Nanobody design against RsfS

The target is the ribosomal silencing factor RsfS from Bacillota: MEDKVQLIVKACEDKIGKDIKIIELEKGRAIADYFIIVTGNTPNQTQAIADEVEKVAMENEIEVFSKEGYRDGNWILVDLGDIILHVFTPEFREYYDLERLWSK

The starting nanobody, numbered sequentially rather than by an antibody scheme, is: QVQLQESGGGLVQPGGSLRLSCAASGDTFGIGVDGWYRQSPGKQRELVATIYGGSFALHVYSVKGRFTISRENAKNAWYLQMNSLKPEDTGVYYCHAYSPGSGESWGQGTQVTVSS

Computed backbone of the complex, before any changes:
């Protein structure tokens, strides 16, 4: 599991993703094992981050179950099974504040 | 500001189905993060399912494949379709909404009892 997390983090960094946060979800909130939250400065950059993550996932036999919000690019969610990637523009990340909602 | 009301709970036999509904009213600031939680006797309230931005549904492992969260964005309402119910699904089910503009809101709860 931590190896998968590091692969995804590396993919985000390779596309200049900012402020990467890893949240390990507690047992009572087990919709996944981890959230990874990253910022891309523009919708084009959030799309590029999501694209790189999908490419790296495919190269490493990590299934991508779904992707939402890609077209708009303000908040892209990529379901990697045990990992949920959230790719935000800065305004959307500040507005939704998922770190506060999901951290203990 | 935001008021949530659950409906659809009840008594059902194991293997049965129920559909819970949550209606939101008051000052909403758009679609945020909406969900369903439950509290079983003697346990803490726990997440069951959540839907992000009105479209991206996630379910906890214990209900994947049996429960489905969905949203009618135009009605500001969301649902939990519960199939193949088990006794361990017994509890009070609460709808939940989060938006930074409105903060967190909770319904008052609806009882679901799965028993022979």
């Amino acid at each position: 599991m931590e190896d998968k997390v590091q692969l995804i983090v590396k993919a985000c960094e390779d596309k200049i993703g900012k402020d990467i946060k890893i949240i390990e979800l507690e047992k009572g909130r087990a919709i996944a094992d981890y959230f990874i939250i990253v910022t891309g400065n523009t919708p084009n950059q959030t799309q590029a981050i999501a694209d790189e993550v999908e490419k790296v996932a495919m190269e490493n036999e990590i299934e991508v179950f779904s992707k939402e919000g890609y077209r708009d690019g303000n908040w892209i969610l990529v379901d990697l099974g045990d990992i949920i990637l959230h790719v935000f523009t800065p305004e959307f990340r500040e507005y939704y504040d998922l770190e506060r909602l999901w951290s203990k | 500001q935001v008021q949530l009301q659950e409906s659809g709970g009840g008594l059902v036999q194991p293997g049965g189905s129920l559909r819970l509904s949550c209606a939101a009213s008051g000052d909403t600031f758009g679609i945020g993060v909406d969900g369903w939680y439950r509290q079983s006797p003697g346990k803490q309230r726990e997440l069951v399912a959540t839907i992000y931005g009105g479209s991206f549904a996630l379910h906890v492992y214990s209900v994947k494949g049996r429960f489905t969260i969905s949203r009618e964005n135009a009605k500001n309402a969301w649902y939990l379709q519960m199939n193949s119910l088990k006794p361990e699904d017994t509890g009070v089910y609460y709808c939940h909404a989060y938006s930074p503009g409105s903060g967190e809101s909770w319904g008052q709860g609806t009882q679901v009892t799965v028993s022979s």

All structures and outcomes here are model predictions, not experimental measurements.

What does P100Y do in the nanobody's CDR3? The predicted effect is negative. In the parent, the best design so far, Pro100 rests against the target's Tyr95 and Tyr96, whereas the variant cannot be placed reliably on the target. Proline is compact and restricts the backbone, so tyrosine may both crowd the site and loosen the loop.

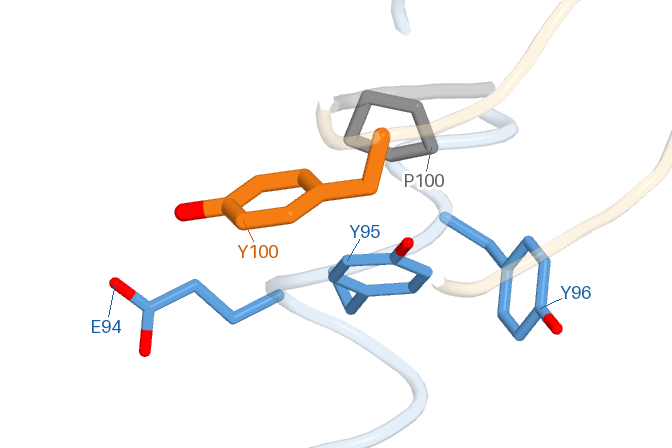
P100Y laid onto the parent's pose near target Glu94, Tyr95 and Tyr96, with the old side chain gray, the new one orange and target residues blue. The close-ups each come from a single predicted structure, whose polar contacts are dashed; some don't hold up in repeat predictions, and the text doesn't count them.

How does L58E, in CDR2, fare? Its predicted effect is negative. The parent's leucine touches the target's Ile31 and Ile84, while the glutamate variant has no dependable pose. A carboxylate is costly to bury among hydrocarbon side chains, and the target's nearby Asp79 may repel it.

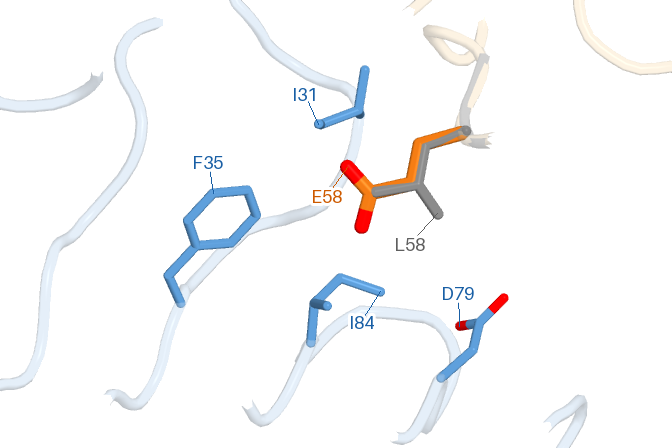
L58E laid onto the parent's pose, with target Ile31, Phe35, Asp79 and Ile84.

What follows from Y98R in CDR3? The model predicts a negative effect. Tyr98 forms hydrogen bonds with the target's Arg100 and the backbone of its Tyr96, but with arginine the binding arrangement becomes uncertain. The mutation removes a rigid ring that positions a hydroxyl, and it may bring two positive charges together.

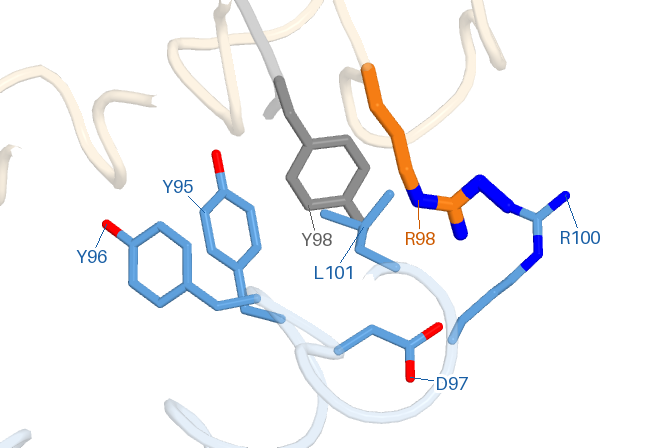
Y98R beside target Tyr95, Tyr96, Asp97, Arg100 and Leu101.

What happens with G53E in CDR2? The effect is predicted to be negative. Gly53 only grazes the target's Trp75, and the variant yields no trustworthy pose. So light a contact explains little, though the loop may need glycine's small size or backbone freedom.

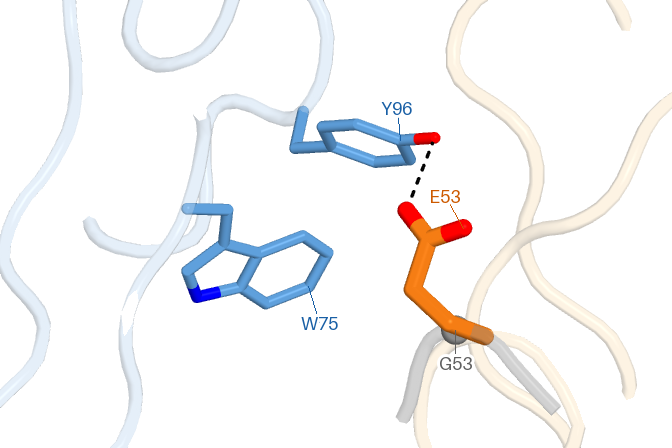
G53E near target Trp75 and Tyr96.

How does Y52I, also in CDR2, compare with the parent? The predicted effect is positive. Tyr52 lies against the target's Trp75, His86, Leu98 and Trp102, with a hydrogen bond to the last, whereas isoleucine meets just Trp75 and Leu77. Elsewhere, the nanobody's Phe56 gains contact with target Ile84, and its Val60 loses target Ile31.

A smaller aliphatic side chain may let CDR2 settle more comfortably on this hydrophobic surface, even though it touches less. Y52I is carried forward.

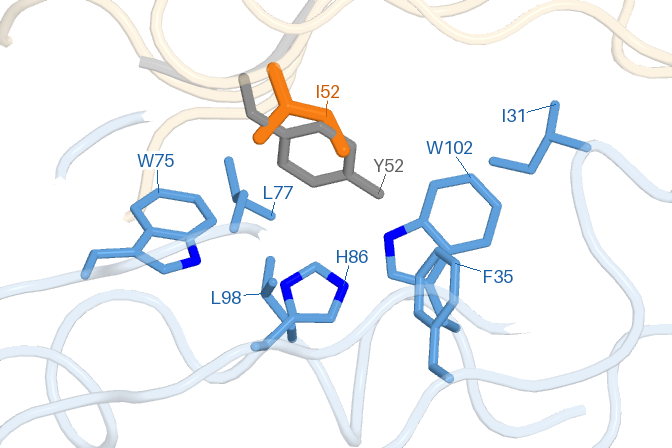
Y52I among target Ile31, Phe35, Trp75, Leu77, His86, Leu98 and Trp102.

What comes of E104Q in CDR3? The predicted effect is neutral, and the parent stays. Glutamate and glutamine both lean on the target's Leu101. They are nearly the same shape, which suggests that this contact depends little on charge.

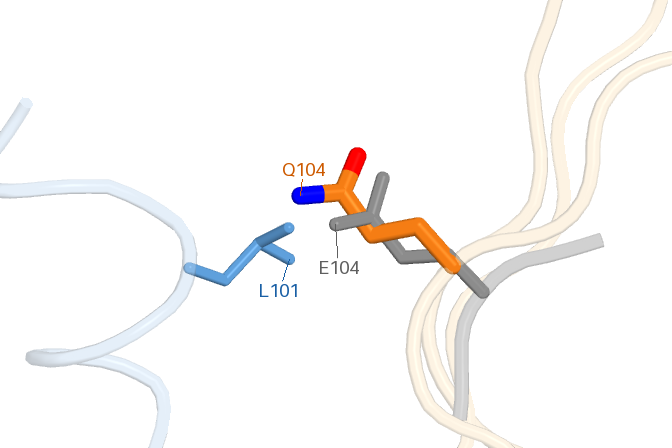
E104Q next to target Leu101.

And G101S, in the same loop? Essentially no change is predicted, so glycine remains. It brushes the target's Tyr95, while serine makes no lasting contact. There seems to be little to lose at this edge of the interface.

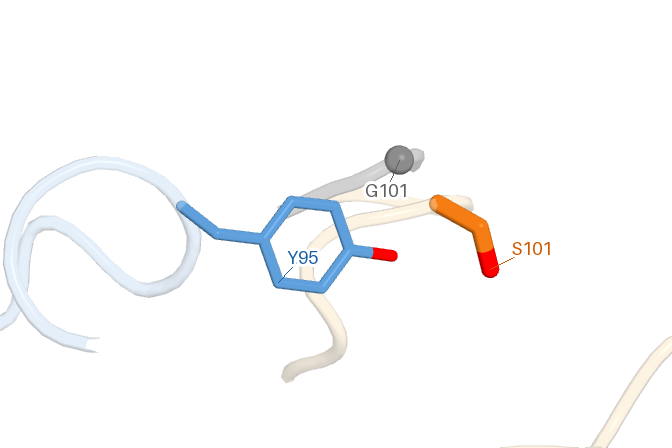
G101S near target Tyr95.

What does L58A do in CDR2? The model predicts a positive effect. Leucine reaches the target's Ile31 and Ile84, while alanine keeps only Ile31, and a hydrogen bond from the nanobody's framework Tyr61 to target Asp82 also disappears.

These losses do not explain the gain. One possibility is that space is tight, and a methyl group keeps a nonpolar contact without crowding. L58A joins Y52I in the parent.

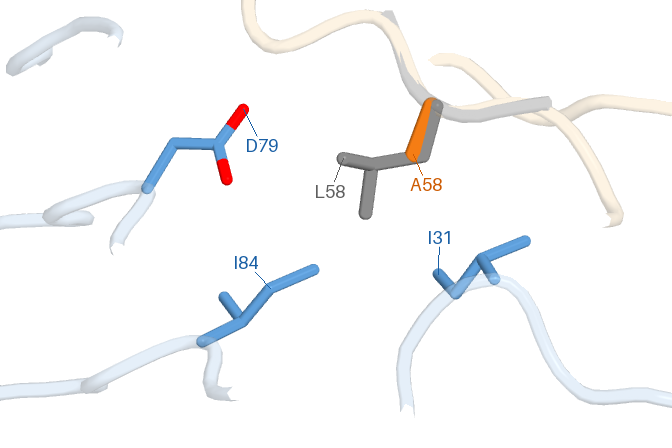
L58A with target Ile31, Asp79 and Ile84.

How does P100M fare in CDR3? Here the predicted effect is negative. Proline's contact with the target's Tyr95 and Tyr96 gives way to a glancing approach to Tyr95 and Asp97. Two hydrogen bonds also go, from the nanobody's Tyr98 to the target's Tyr96 backbone and from its Ser55 to target Glu68. Methionine is nonpolar but flexible, and probably cannot hold the loop as proline does.

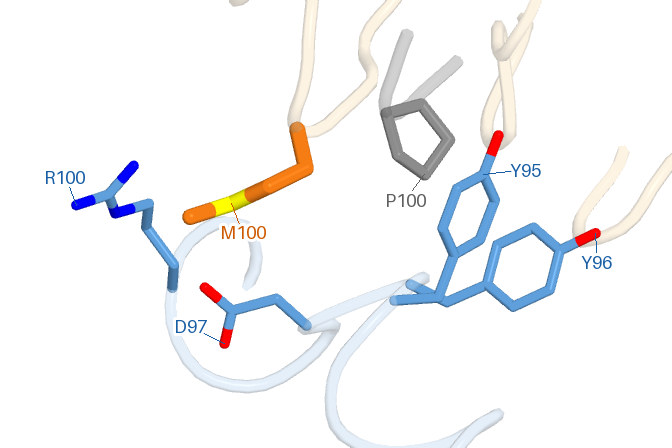
P100M beside target Tyr95, Tyr96, Asp97 and Arg100.

What is the result of Y98G in CDR3? The mutation has a negative predicted effect. In this parent, Tyr98 bonds to the target's Tyr96 backbone and lies against its Leu101. Glycine, lacking a side chain, keeps no steady hold on the target, and the nanobody's Ser55 loses its bond to target Glu68. The tyrosine appears to be an anchor.

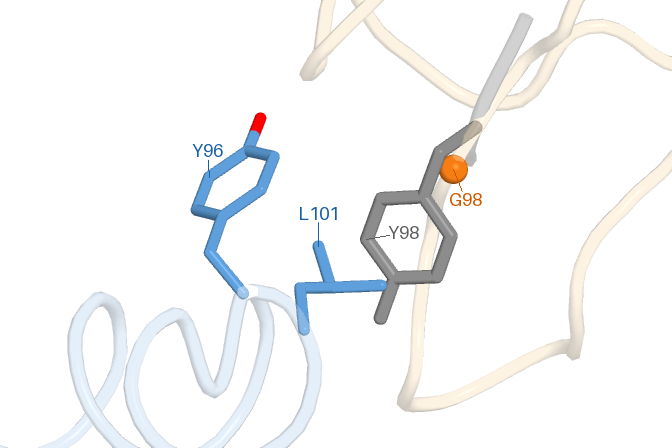
Y98G with target Tyr96 and Leu101.

What happens when I52Y restores the original CDR2 residue, now alongside the nanobody's Ala58? The predicted effect is strongly negative. Tyrosine keeps isoleucine's contacts with the target's Trp75 and Leu77 and adds Ile31, His86 and Trp102, but the nanobody's Ser55 lets go of target Glu68. The large ring may shift CDR2 out of its preferred seat. In both backgrounds, the residue touching more of the target fares worse.

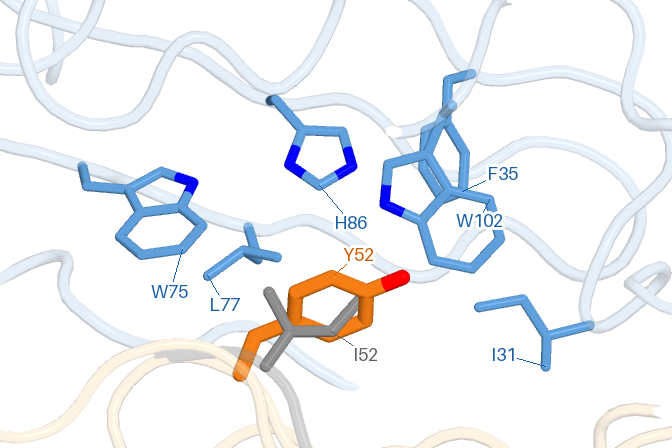
I52Y among target Ile31, Phe35, Trp75, Leu77, His86 and Trp102.

How does P100V compare in CDR3? Its effect is predicted to be negative. Valine preserves proline's contacts with the target's Tyr95 and Tyr96 and adds Asp97. The nanobody's Tyr98 gains a hydrogen bond to that aspartate's backbone, while its Ser55 loses the one to target Glu68. Since even a nonpolar residue of similar size falls short, proline's backbone constraint is probably what matters.

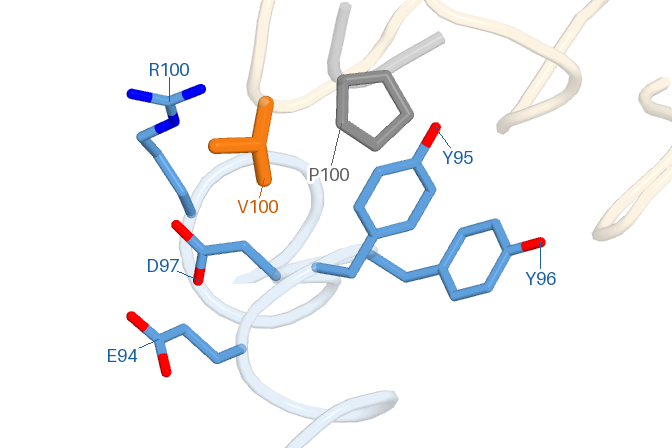
P100V beside target Glu94, Tyr95, Tyr96, Asp97 and Arg100.

What does A58F bring to CDR2? A large negative effect is predicted. Where alanine touches only the target's Ile31, phenylalanine also reaches Leu77 and Ile84, and the nanobody's Phe29 gains a backbone hydrogen bond to target Tyr95. However, the nanobody's Ile52, Ser55 and Phe56 lose their respective contacts with the target's Leu77, Glu68 and Asp79. The ring seems to displace its neighbors, consistent with alanine outperforming leucine here.

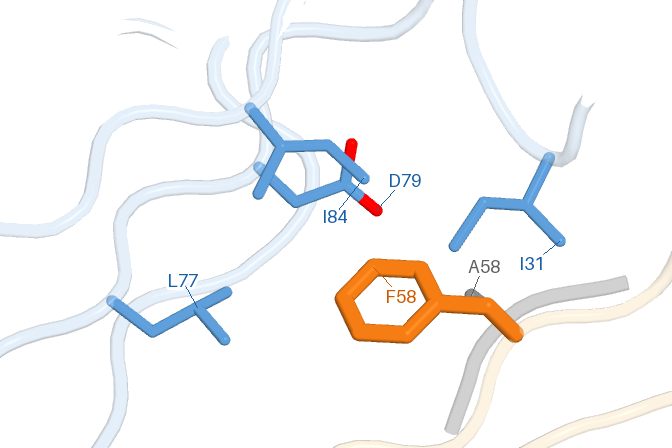
A58F with target Ile31, Leu77, Asp79 and Ile84.

What about Y98K in CDR3? The predicted effect is sharply negative. Tyrosine engages the target's Tyr96 backbone and Leu101, whereas the model cannot settle on a placement for the lysine variant. Like arginine, lysine offers a flexible, positive side chain where the site seems to prefer a neutral ring bearing a hydroxyl.

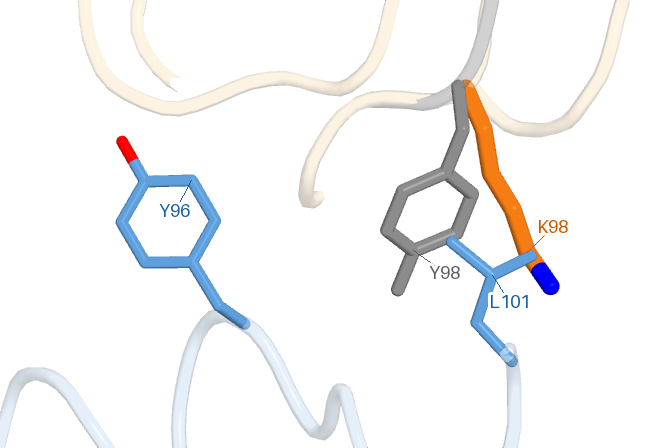
Y98K laid onto the parent's pose, with target Tyr96 and Leu101.

How does I52L fare in CDR2? The effect is predicted to be positive. Both isomers contact the target's Trp75 and Leu77, so the partners alone do not explain the difference. Leucine branches one carbon farther from the backbone, which may improve the fit without tyrosine's bulk. The parent now carries Leu52 and Ala58.

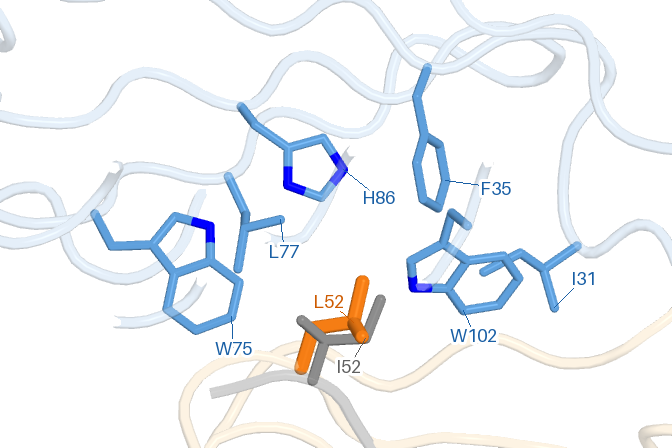
I52L among target Ile31, Phe35, Trp75, Leu77, His86 and Trp102.

What does Y98F change in CDR3? The predicted effect is negative. Phenylalanine still lies against the target's Leu101, but loses both the side-chain contact with target Tyr96 and the hydrogen bond to its backbone. Only a hydroxyl is removed, so that group probably helps seat the ring.

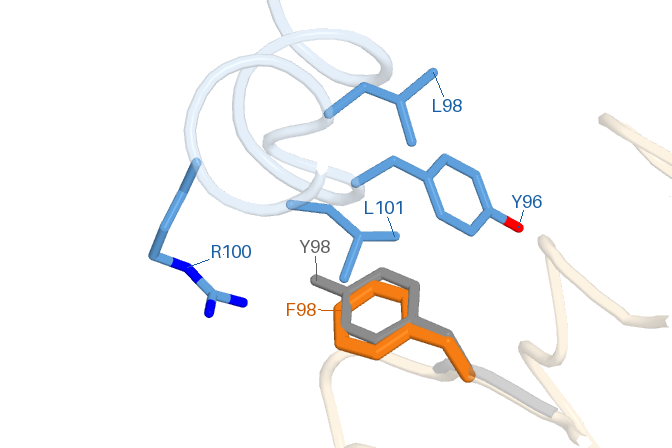
Y98F beside target Tyr96, Leu98, Arg100 and Leu101.

What follows from G54R in CDR2? The model gives it a negative effect. Glycine has no persistent target contact, while arginine forms a salt bridge with the target's Asp72, and the nanobody's Ile31 gains contact with target Tyr96. These additions leave the result unexplained. A solvent-exposed salt bridge often contributes little, and replacing glycine may strain the loop.

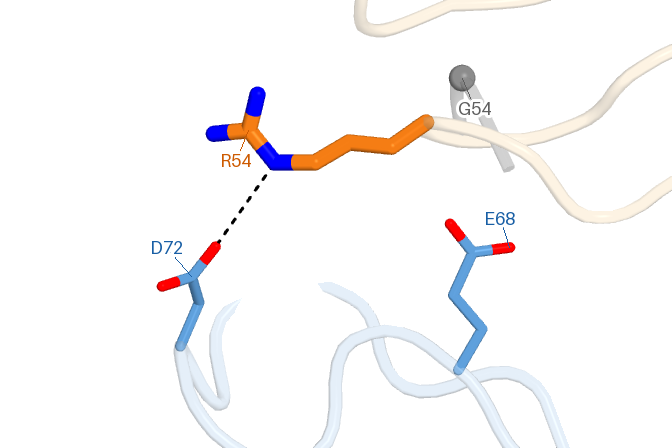
G54R near target Glu68 and Asp72.

And how does H59V fare in CDR2? Its predicted effect is neutral, so histidine stays. Histidine skims the target's Ala30 and Ile31, and valine skims only Ile31. Neither side chain appears to contribute much.

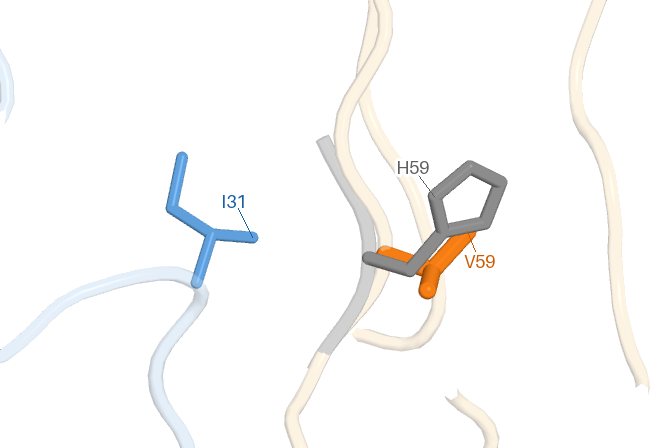
H59V next to target Ile31.

The best design overall carries Y52L/L58A, has a confidently modelled interface and is predicted to be far better than the start: QVQLQESGGGLVQPGGSLRLSCAASGDTFGIGVDGWYRQSPGKQRELVATILGGSFAAHVYSVKGRFTISRENAKNAWYLQMNSLKPEDTGVYYCHAYSPGSGESWGQGTQVTVSS

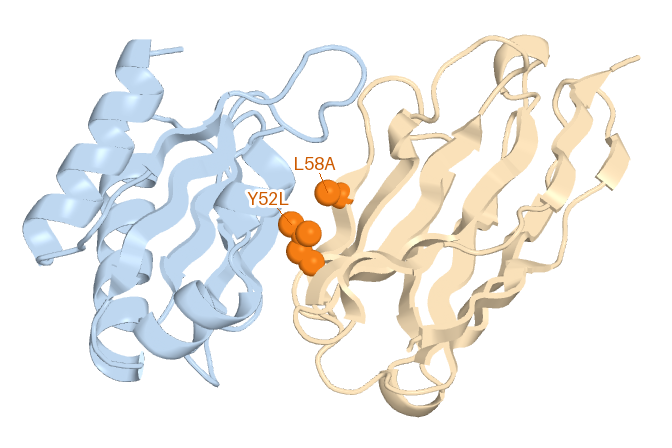
The final complex, with the target pale blue, the nanobody pale orange and the side chains that differ from the start as orange spheres.

Against RsfS, the predictions favor modest nonpolar side chains in CDR2. Nanobody position 52 does best with leucine against the target's Trp75 and Leu77, and position 58 with alanine against its Ile31. Between them, Phe56 covers the target's Glu68, Leu77, Asp79 and Ile84, while Ser55 bonds to Glu68. The framework adds Leu47 against target Trp102, and Val60 and Tyr61 along the target loop from Arg29 to Asp33, though these supporting residues are not varied here.

In CDR3, the predictions favor Tyr98, whose ring meets the target's Tyr96 and Leu101 and whose hydroxyl bonds to the Tyr96 backbone, together with a rigid Pro100 against the target's Tyr95 and Tyr96. They disfavor aromatic bulk at nanobody positions 52 and 58, glutamate at 58, positive charge at 98, and long charged replacements for Gly53 and Gly54. Positions 59, 101 and 104 tolerate the mutations tried. Extra contacts alone are a poor guide on this surface, where the fit of each side chain seems to count for more.